# Mutating a minibinder against YgaV

The target is the putative HTH-type transcriptional regulator YgaV from Corynebacterium.

Target sequence: MRPPLQRQSPPAAKPQCCPLADEALSQEDLNHYAHIFKALGDPNRLSIISRIAADGCRKVTAADLQCFTGTSQATVSHHLAKLQEAGLLHAEREGRTLRYSVVPEVFAQLRTILAIGSFGEG

Starting minibinder sequence: MSEELKKFIRRLKRRARRLAILLGKSPEKVVKVIERMVKQARELGGSEEFQEFMGQLAMVAQLLQ

Predicted starting complex, target first:
Amino acid sequence: MRPPLQRQSPPAAKPQCCPLADEALSQEDLNHYAHIFKALGDPNRLSIISRIAADGCRKVTAADLQCFTGTSQATVSHHLAKLQEAGLLHAEREGRTLRYSVVPEVFAQLRTILAIGSFGEG
Amino acid sequence: MSEELKKFIRRLKRRARRLAILLGKSPEKVVKVIERMVKQARELGGSEEFQEFMGQLAMVAQLLQ
């Protein structure tokens, strides 16, 4: 994935010491990431996110998630609400069915933050 | 799983243990969640990049609890 500043077409803003720090770390951004990681602290919600994101272009139904998790509809609905509240999921109605997908912008932000932190280095 | 992915996950777990200790968290719990998420991503047919991402996401999410 390319950083937005490397798209070159308008590097319109003035150069900055750390291009991501000045744009990504307002107080609102810090609260946003805190809320996201709080929502992801539950391993069951992590599992749901993994299932939805793994289908890539395809959207996933609540029934698929009930089958995947082996839990009640109420439990799945609770987790989905928490993930939606954190901005991680988008839900779209198709007929009588809701289909869920990850919010791409948020996941791009998460990938960028995880890469900057060098969490994969030993 | 490729050798590169194995190395990445081994390094990630080592870092997670060190950071868990520094933050007063259970290293075993953090590593267990990392392993669960990497395994699940693989079983879902996820790319190695996706498996790495899920491992990293799990580590950070657990450490910030």

All structures here are computer predictions, and every outcome comes from scoring the modelled interface rather than from a measurement.

## Across the binder's three helices

What does p.Met37Ile do in helix 2 of the binder?

Result: The mutant scores far below the starting design, which serves as the first baseline. Binder Met37 lies against target Leu46 and Ser47, whereas the Ile37 mutant cannot be placed reliably on the target. Isoleucine is also hydrophobic, but it is shorter and branches next to the backbone, so it may lack the reach and flexibility this spot requires.

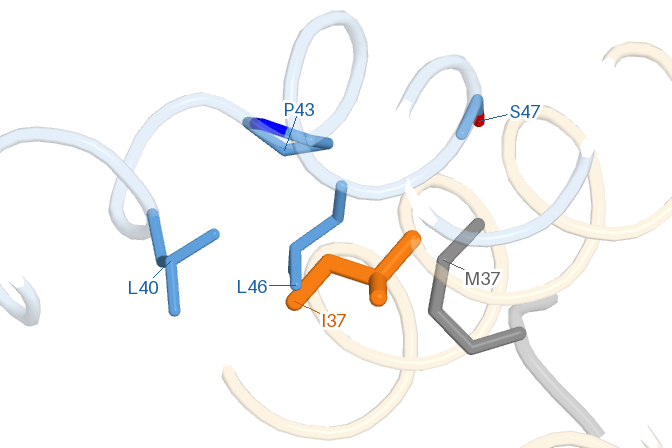
Close-up of p.Met37Ile laid onto the baseline pose, with the old side chain in gray, the new one in orange, and target Leu40, Pro43, Leu46 and Ser47 in blue. Throughout, dashed lines are the polar contacts of just the one model drawn; only those that persist from model to model count as bonds in the text.

How does the binder fare with p.Ala61Ser in helix 3?

Result: Predicted binding is greatly reduced. The methyl group of binder Ala61 rests on target Leu40, and with serine the model finds no dependable arrangement for the complex. A plausible reason is that the added hydroxyl enters a snug, nonpolar space without a hydrogen-bond partner.

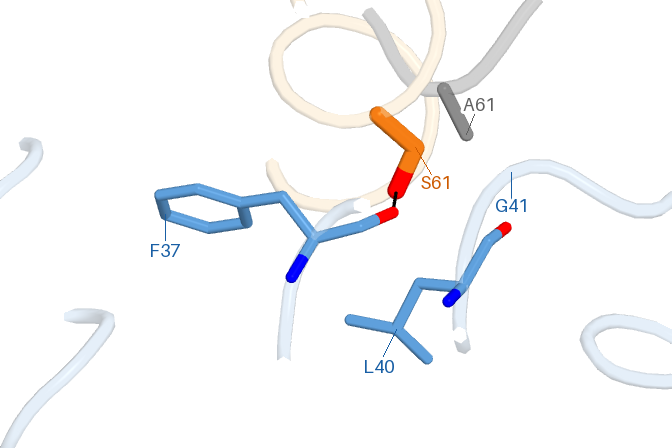
The p.Ala61Ser site with target Phe37, Leu40 and Gly41.

What follows from p.Arg18Ser in helix 1?

Result: This mutation is predicted to impair binding severely. Binder Arg18 has no consistent contact with the target, yet the mutant's position on the target becomes uncertain. The contacts do not explain this outcome.

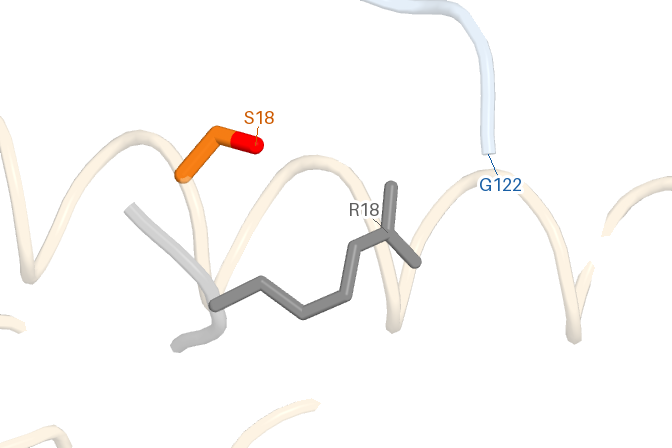
The p.Arg18Ser mutant overlaid on the baseline pose, with target Gly122.

## Around target Gly41, Leu114 and Ser50

What happens with p.Gln62Met, near the end of helix 3?

Result: The mutation is predicted to boost binding, and this mutant becomes the baseline. Binder Gln62 forms a hydrogen bond to the backbone of target Gly41, while Met62 lies against that same glycine. Binder Gln65 also shifts its hydrogen bond from the backbone of target Phe37 to that of Gly41. Glycine leaves its backbone exposed, and covering that surface with a flexible, nonpolar side chain may be worth more than a hydrogen bond that competes with water.

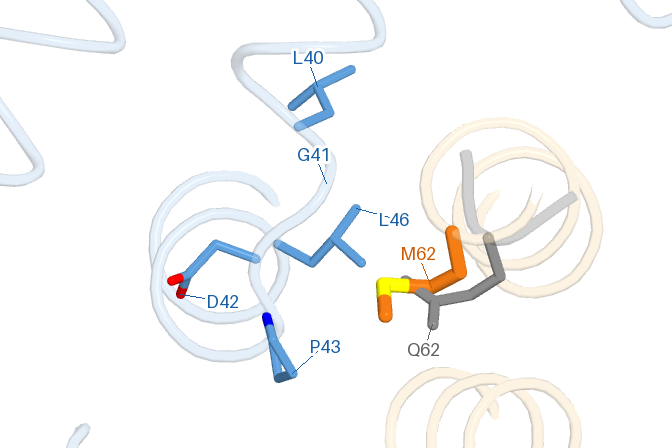
The p.Gln62Met site beside target Leu40, Gly41, Asp42, Pro43 and Leu46.

What does the same exchange do earlier in helix 3, as p.Gln56Met?

Result: Predicted binding is essentially unchanged, and the baseline keeps Gln56. Either side chain at binder position 56 leans on target Leu114. The two are similar in length, which may matter more to this contact than the polarity of the tip.

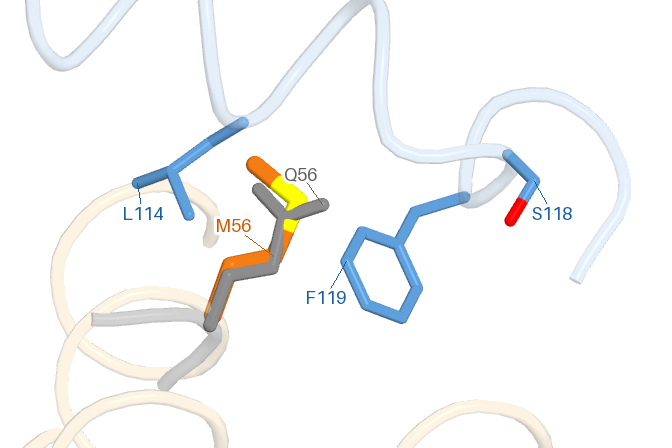
View of p.Gln56Met with target Leu114, Ser118 and Phe119.

How does p.Ala41Asp in helix 2 affect the interface?

Result: The modelled interface deteriorates. Binder Ala41 only grazes target Ser50, and Asp41 makes a hydrogen bond to it. However, binder Leu44 loses its contact with target Ser50, and binder Phe50 loses its contact with target Ala54. The new bond apparently fails to pay for disturbed packing and for drawing a charged group away from water.

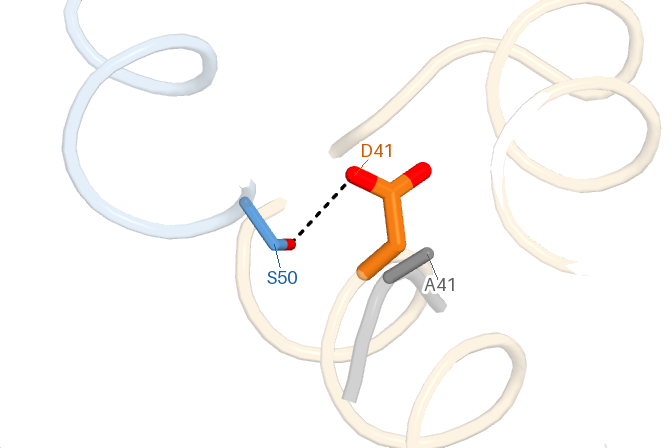
The p.Ala41Asp site next to target Ser50.

## Helix 3 and the binder's tail

What is the effect of p.Leu64Glu at the tip of helix 3?

Result: The mutant scores below the baseline. Binder Leu64 sits against target Phe37, and Glu64 still does. Since the contact survives, the difference probably lies in its chemistry: a nonpolar leucine is a better neighbor for an aromatic ring than a charged glutamate.

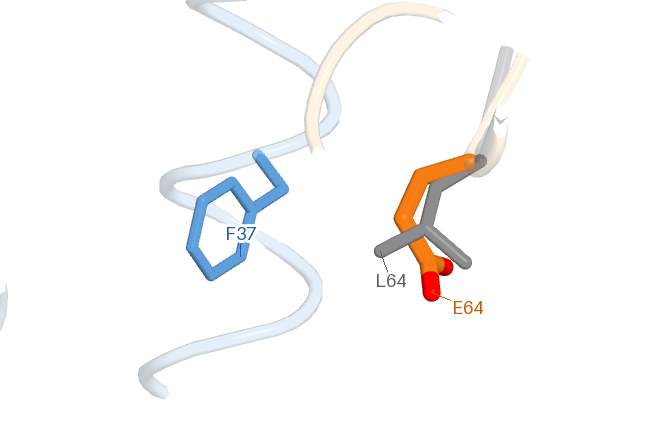
Close-up of p.Leu64Glu with target Phe37.

What happens when p.Phe53Asp puts an acid in helix 3?

Result: It is predicted to diminish binding sharply. The ring of binder Phe53 nestles among target Phe107, Leu110, Arg111 and Leu114, and Asp53 trades all that packing for a salt bridge to Arg111. Elsewhere, binder Met54 picks up target Phe107, and binder Ala61 and Met62 pick up target Leu46, while binder Leu44 parts from target Ser50 and Phe68. The new contacts seem a poor substitute for a large ring in a mostly hydrophobic patch.

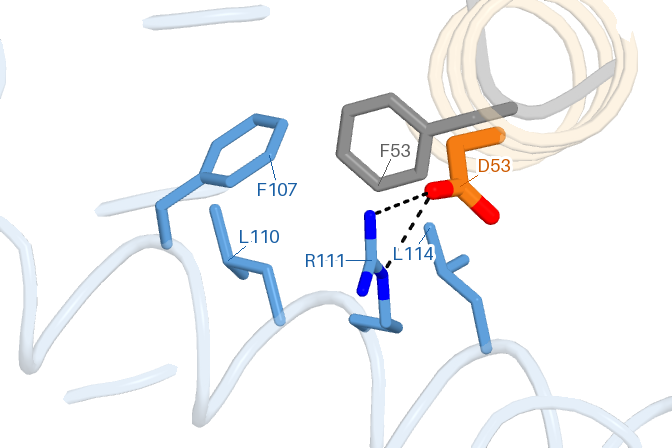
The p.Phe53Asp site among target Phe107, Leu110, Arg111 and Leu114.

What comes of shortening the binder's terminal side chain with p.Gln65Asn?

Result: The mutant scores about level with the baseline and is not carried forward. Both residues touch target Gly41, but binder Gln65 hydrogen-bonds to the backbone of that glycine, and Asn65 to the backbone of target Phe37. The tail appears able to use either partner to similar effect.

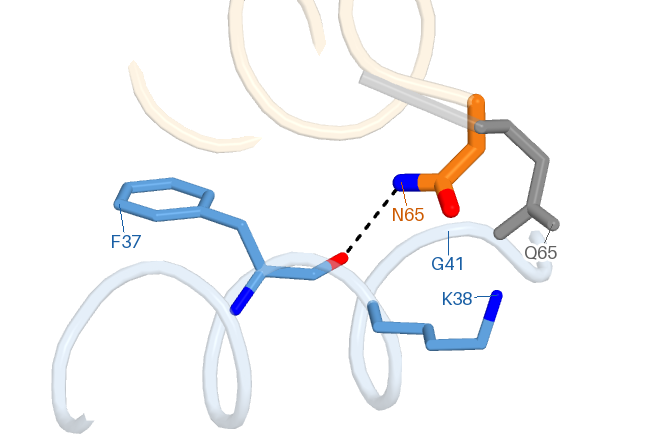
View of p.Gln65Asn with target Phe37, Lys38 and Gly41.

How does the middle of helix 3 respond to p.Leu57Met?

Result: Predicted binding is reduced. Binder Leu57 fits against target Phe37, Leu40, Leu46 and Leu114, of which Met57 retains only Leu40 and Leu46. The hydrogen bond from binder Gln65 to the backbone of target Gly41 also disappears. Leucine's forked end probably spans this hydrophobic cluster better than an unbranched chain does.

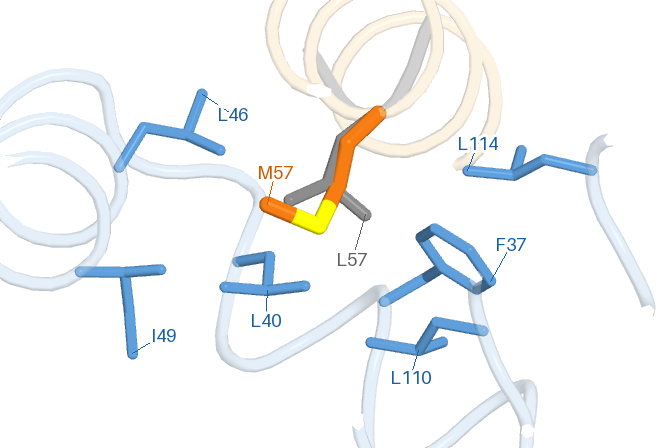
The p.Leu57Met site with target Phe37, Leu40, Leu46, Ile49, Leu110 and Leu114.

And what about p.Leu57Ile at the same position?

Result: This mutation is also predicted to impair binding. Where leucine packs closely, binder Ile57 merely brushes target Phe37, Leu40, Leu46, Leu110 and Leu114. Binder Val60 loses touch with target Leu114, and binder Gln65 again loses its hydrogen bond to target Gly41. Together with the methionine mutant, this suggests that hydrophobicity is not enough here and that the location of the branch matters.

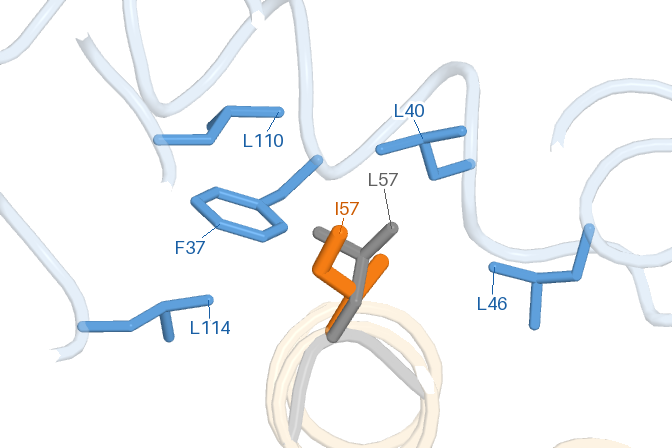
Close-up of p.Leu57Ile with target Phe37, Leu40, Leu46, Leu110 and Leu114.

What does p.Ala61Leu do one turn further along?

Result: The modelled interface deteriorates drastically. Binder Ala61 sits against target Leu40, but the leucine mutant has no trustworthy placement from which to read contacts. Since both a small polar residue and a large nonpolar one score far below alanine, this position probably needs to be both small and nonpolar.

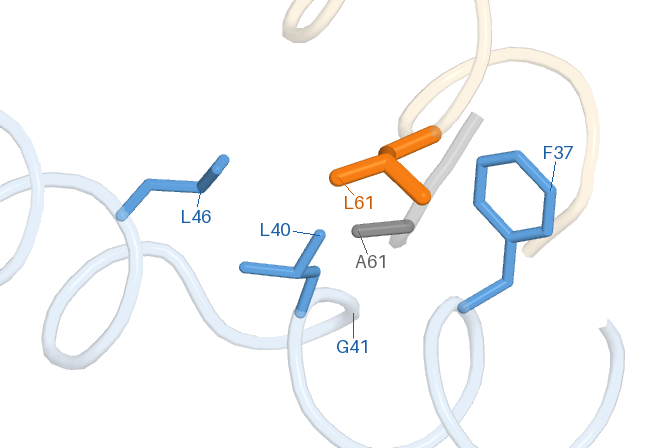
The p.Ala61Leu site with target Phe37, Leu40, Gly41 and Leu46.

## Facing target Arg51 and Arg111

What is the effect of p.Leu44Ile in helix 2?

Result: The mutation is predicted to diminish binding. Binder Leu44 contacts target Ser50, Arg51, Ala54 and Phe68 in the baseline, while Ile44 reaches only Ala54 and Phe68. Moving the branch toward the backbone seems to give up target Ser50 and Arg51 with nothing in return.

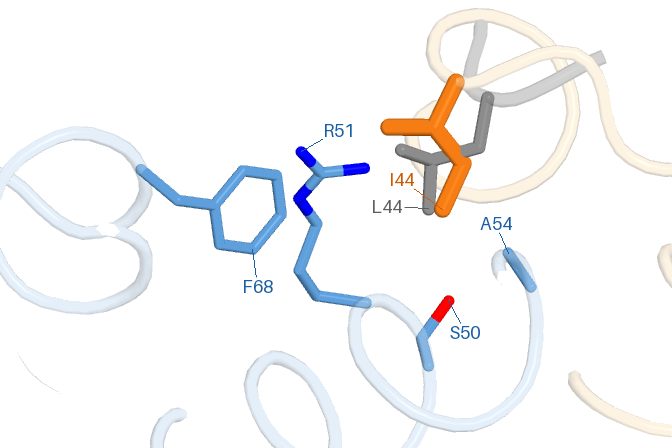
View of p.Leu44Ile with target Ser50, Arg51, Ala54 and Phe68.

And what about p.Leu44Asp at the same position?

Result: Predicted binding is improved, and p.Leu44Asp joins p.Gln62Met in the baseline. Binder Asp44 replaces leucine's packing with a salt bridge to target Arg51. Unlike isoleucine, aspartate offers something for the contacts it gives up, and pairing with the positive charge probably accounts for the gain. Binder Gln65 loses its hydrogen bond to the backbone of target Gly41 here too, which suggests that this bond is dispensable.

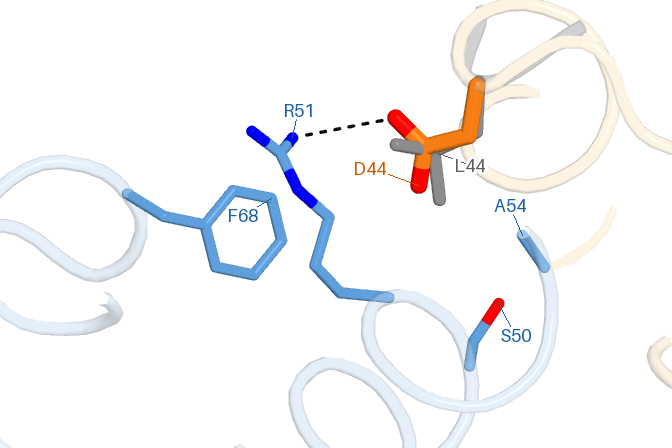
View of p.Leu44Asp with target Ser50, Arg51, Ala54 and Phe68.

How does the binder fare with p.Phe53Glu in helix 3?

Result: The mutant scores far below the baseline. Binder Glu53 lies along target Arg111 and forms a salt bridge with it, but lacks phenylalanine's contacts with target Phe107, Leu110 and Leu114. Both acids tried here pair with the arginine and both score poorly, so the hydrophobic contacts are probably what count.

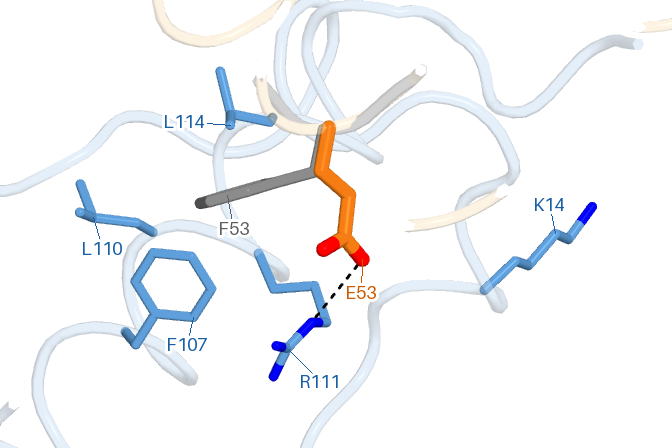
The p.Phe53Glu site with target Lys14, Phe107, Leu110, Arg111 and Leu114.

## Beside the contact residues of helices 2 and 3

What follows from p.Glu35Asp in helix 2?

Result: Predicted binding is about the same, and the baseline retains Glu35. Neither residue at binder position 35 keeps up any contact with the target. A mutation that preserves charge away from the contact surface plausibly leaves the interface undisturbed.

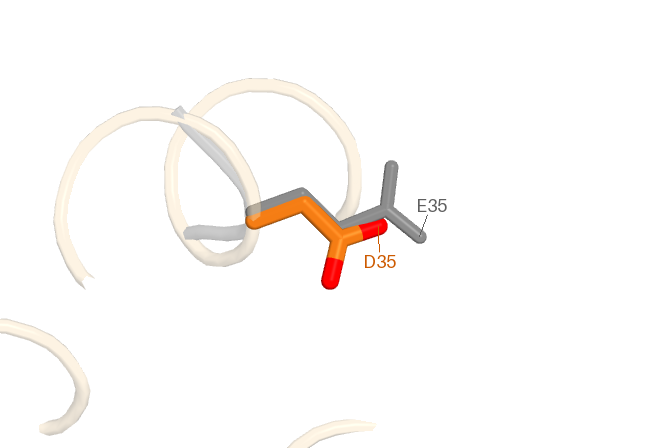
Close-up of p.Glu35Asp, with no target residue near enough to draw.

What does p.Ala58Glu do in helix 3?

Result: It is predicted to impair binding greatly. Binder Ala58 makes only glancing contact with target Leu46, and with glutamate the model cannot settle on how the two proteins meet. A long, charged side chain may be hard to accommodate beside that leucine, though this mutant cannot separate size from charge.

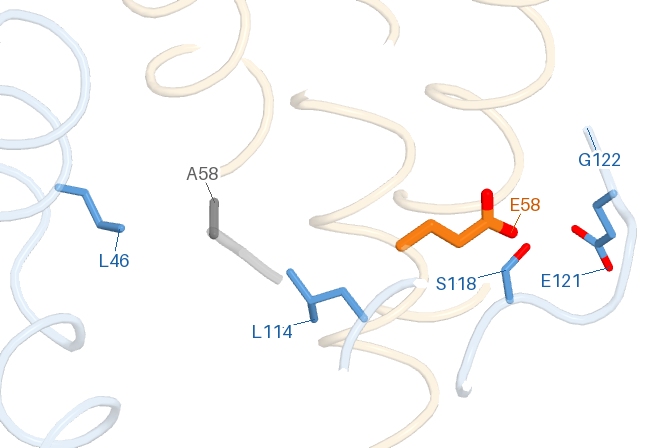
The p.Ala58Glu mutant overlaid on the baseline pose, with target Leu46, Leu114, Ser118, Glu121 and Gly122.

## The interface as a whole

Which design comes out best?

The binder carrying p.Leu44Asp and p.Gln62Met scores far above the starting design, and its interface is predicted with confidence.

Final sequence: MSEELKKFIRRLKRRARRLAILLGKSPEKVVKVIERMVKQAREDGGSEEFQEFMGQLAMVAMLLQ

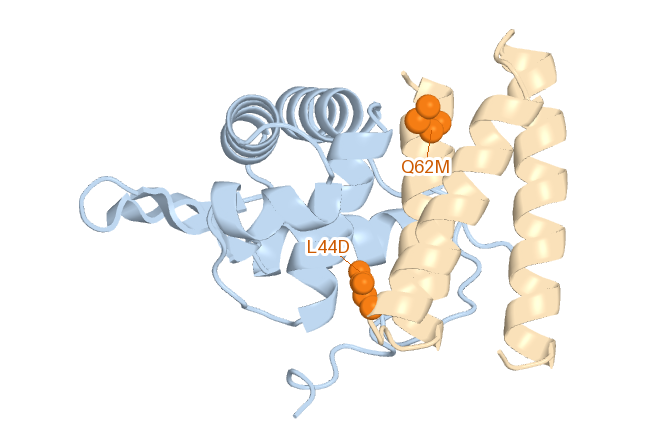
The whole final complex, with the target in pale blue, the binder in pale orange, and the side chains from p.Leu44Asp and p.Gln62Met as orange spheres.

What does this target want from a binder?

The predictions favor a closely fitted hydrophobic face on binder helix 3. Its anchors appear to be the aromatic Phe53, against target Phe107, Leu110, Arg111 and Leu114, and the forked Leu57, against target Phe37, Leu40, Leu46, Leu110 and Leu114. Binder Val60 and Leu64 extend the nonpolar cover over target Phe37. Small alanines are favored at binder positions 58 and 61, and methionine at 62, where it lies over target Gly41 and Pro43.

On binder helix 2, the predictions favor a flexible Met37 against target Leu46 and Ser47, alanine over aspartate at position 41, and an acidic Asp44 paired with target Arg51. Binder Gln40 hydrogen-bonds to target Ser47, and binder Val33, Arg36, Phe50 and Met54 add packing, although no mutant tests these positions. Binder positions 35, 56 and 65 tolerate the substitutions tried.

The predictions argue against isoleucine at binder positions 37, 44 and 57, methionine at 57, acids at 41, 53, 58 and 64, and added bulk or polarity at 61. They also favor keeping binder Arg18, despite its lack of a lasting target contact. A new salt bridge or hydrogen bond appears to improve predicted binding only where it outweighs the packing it displaces.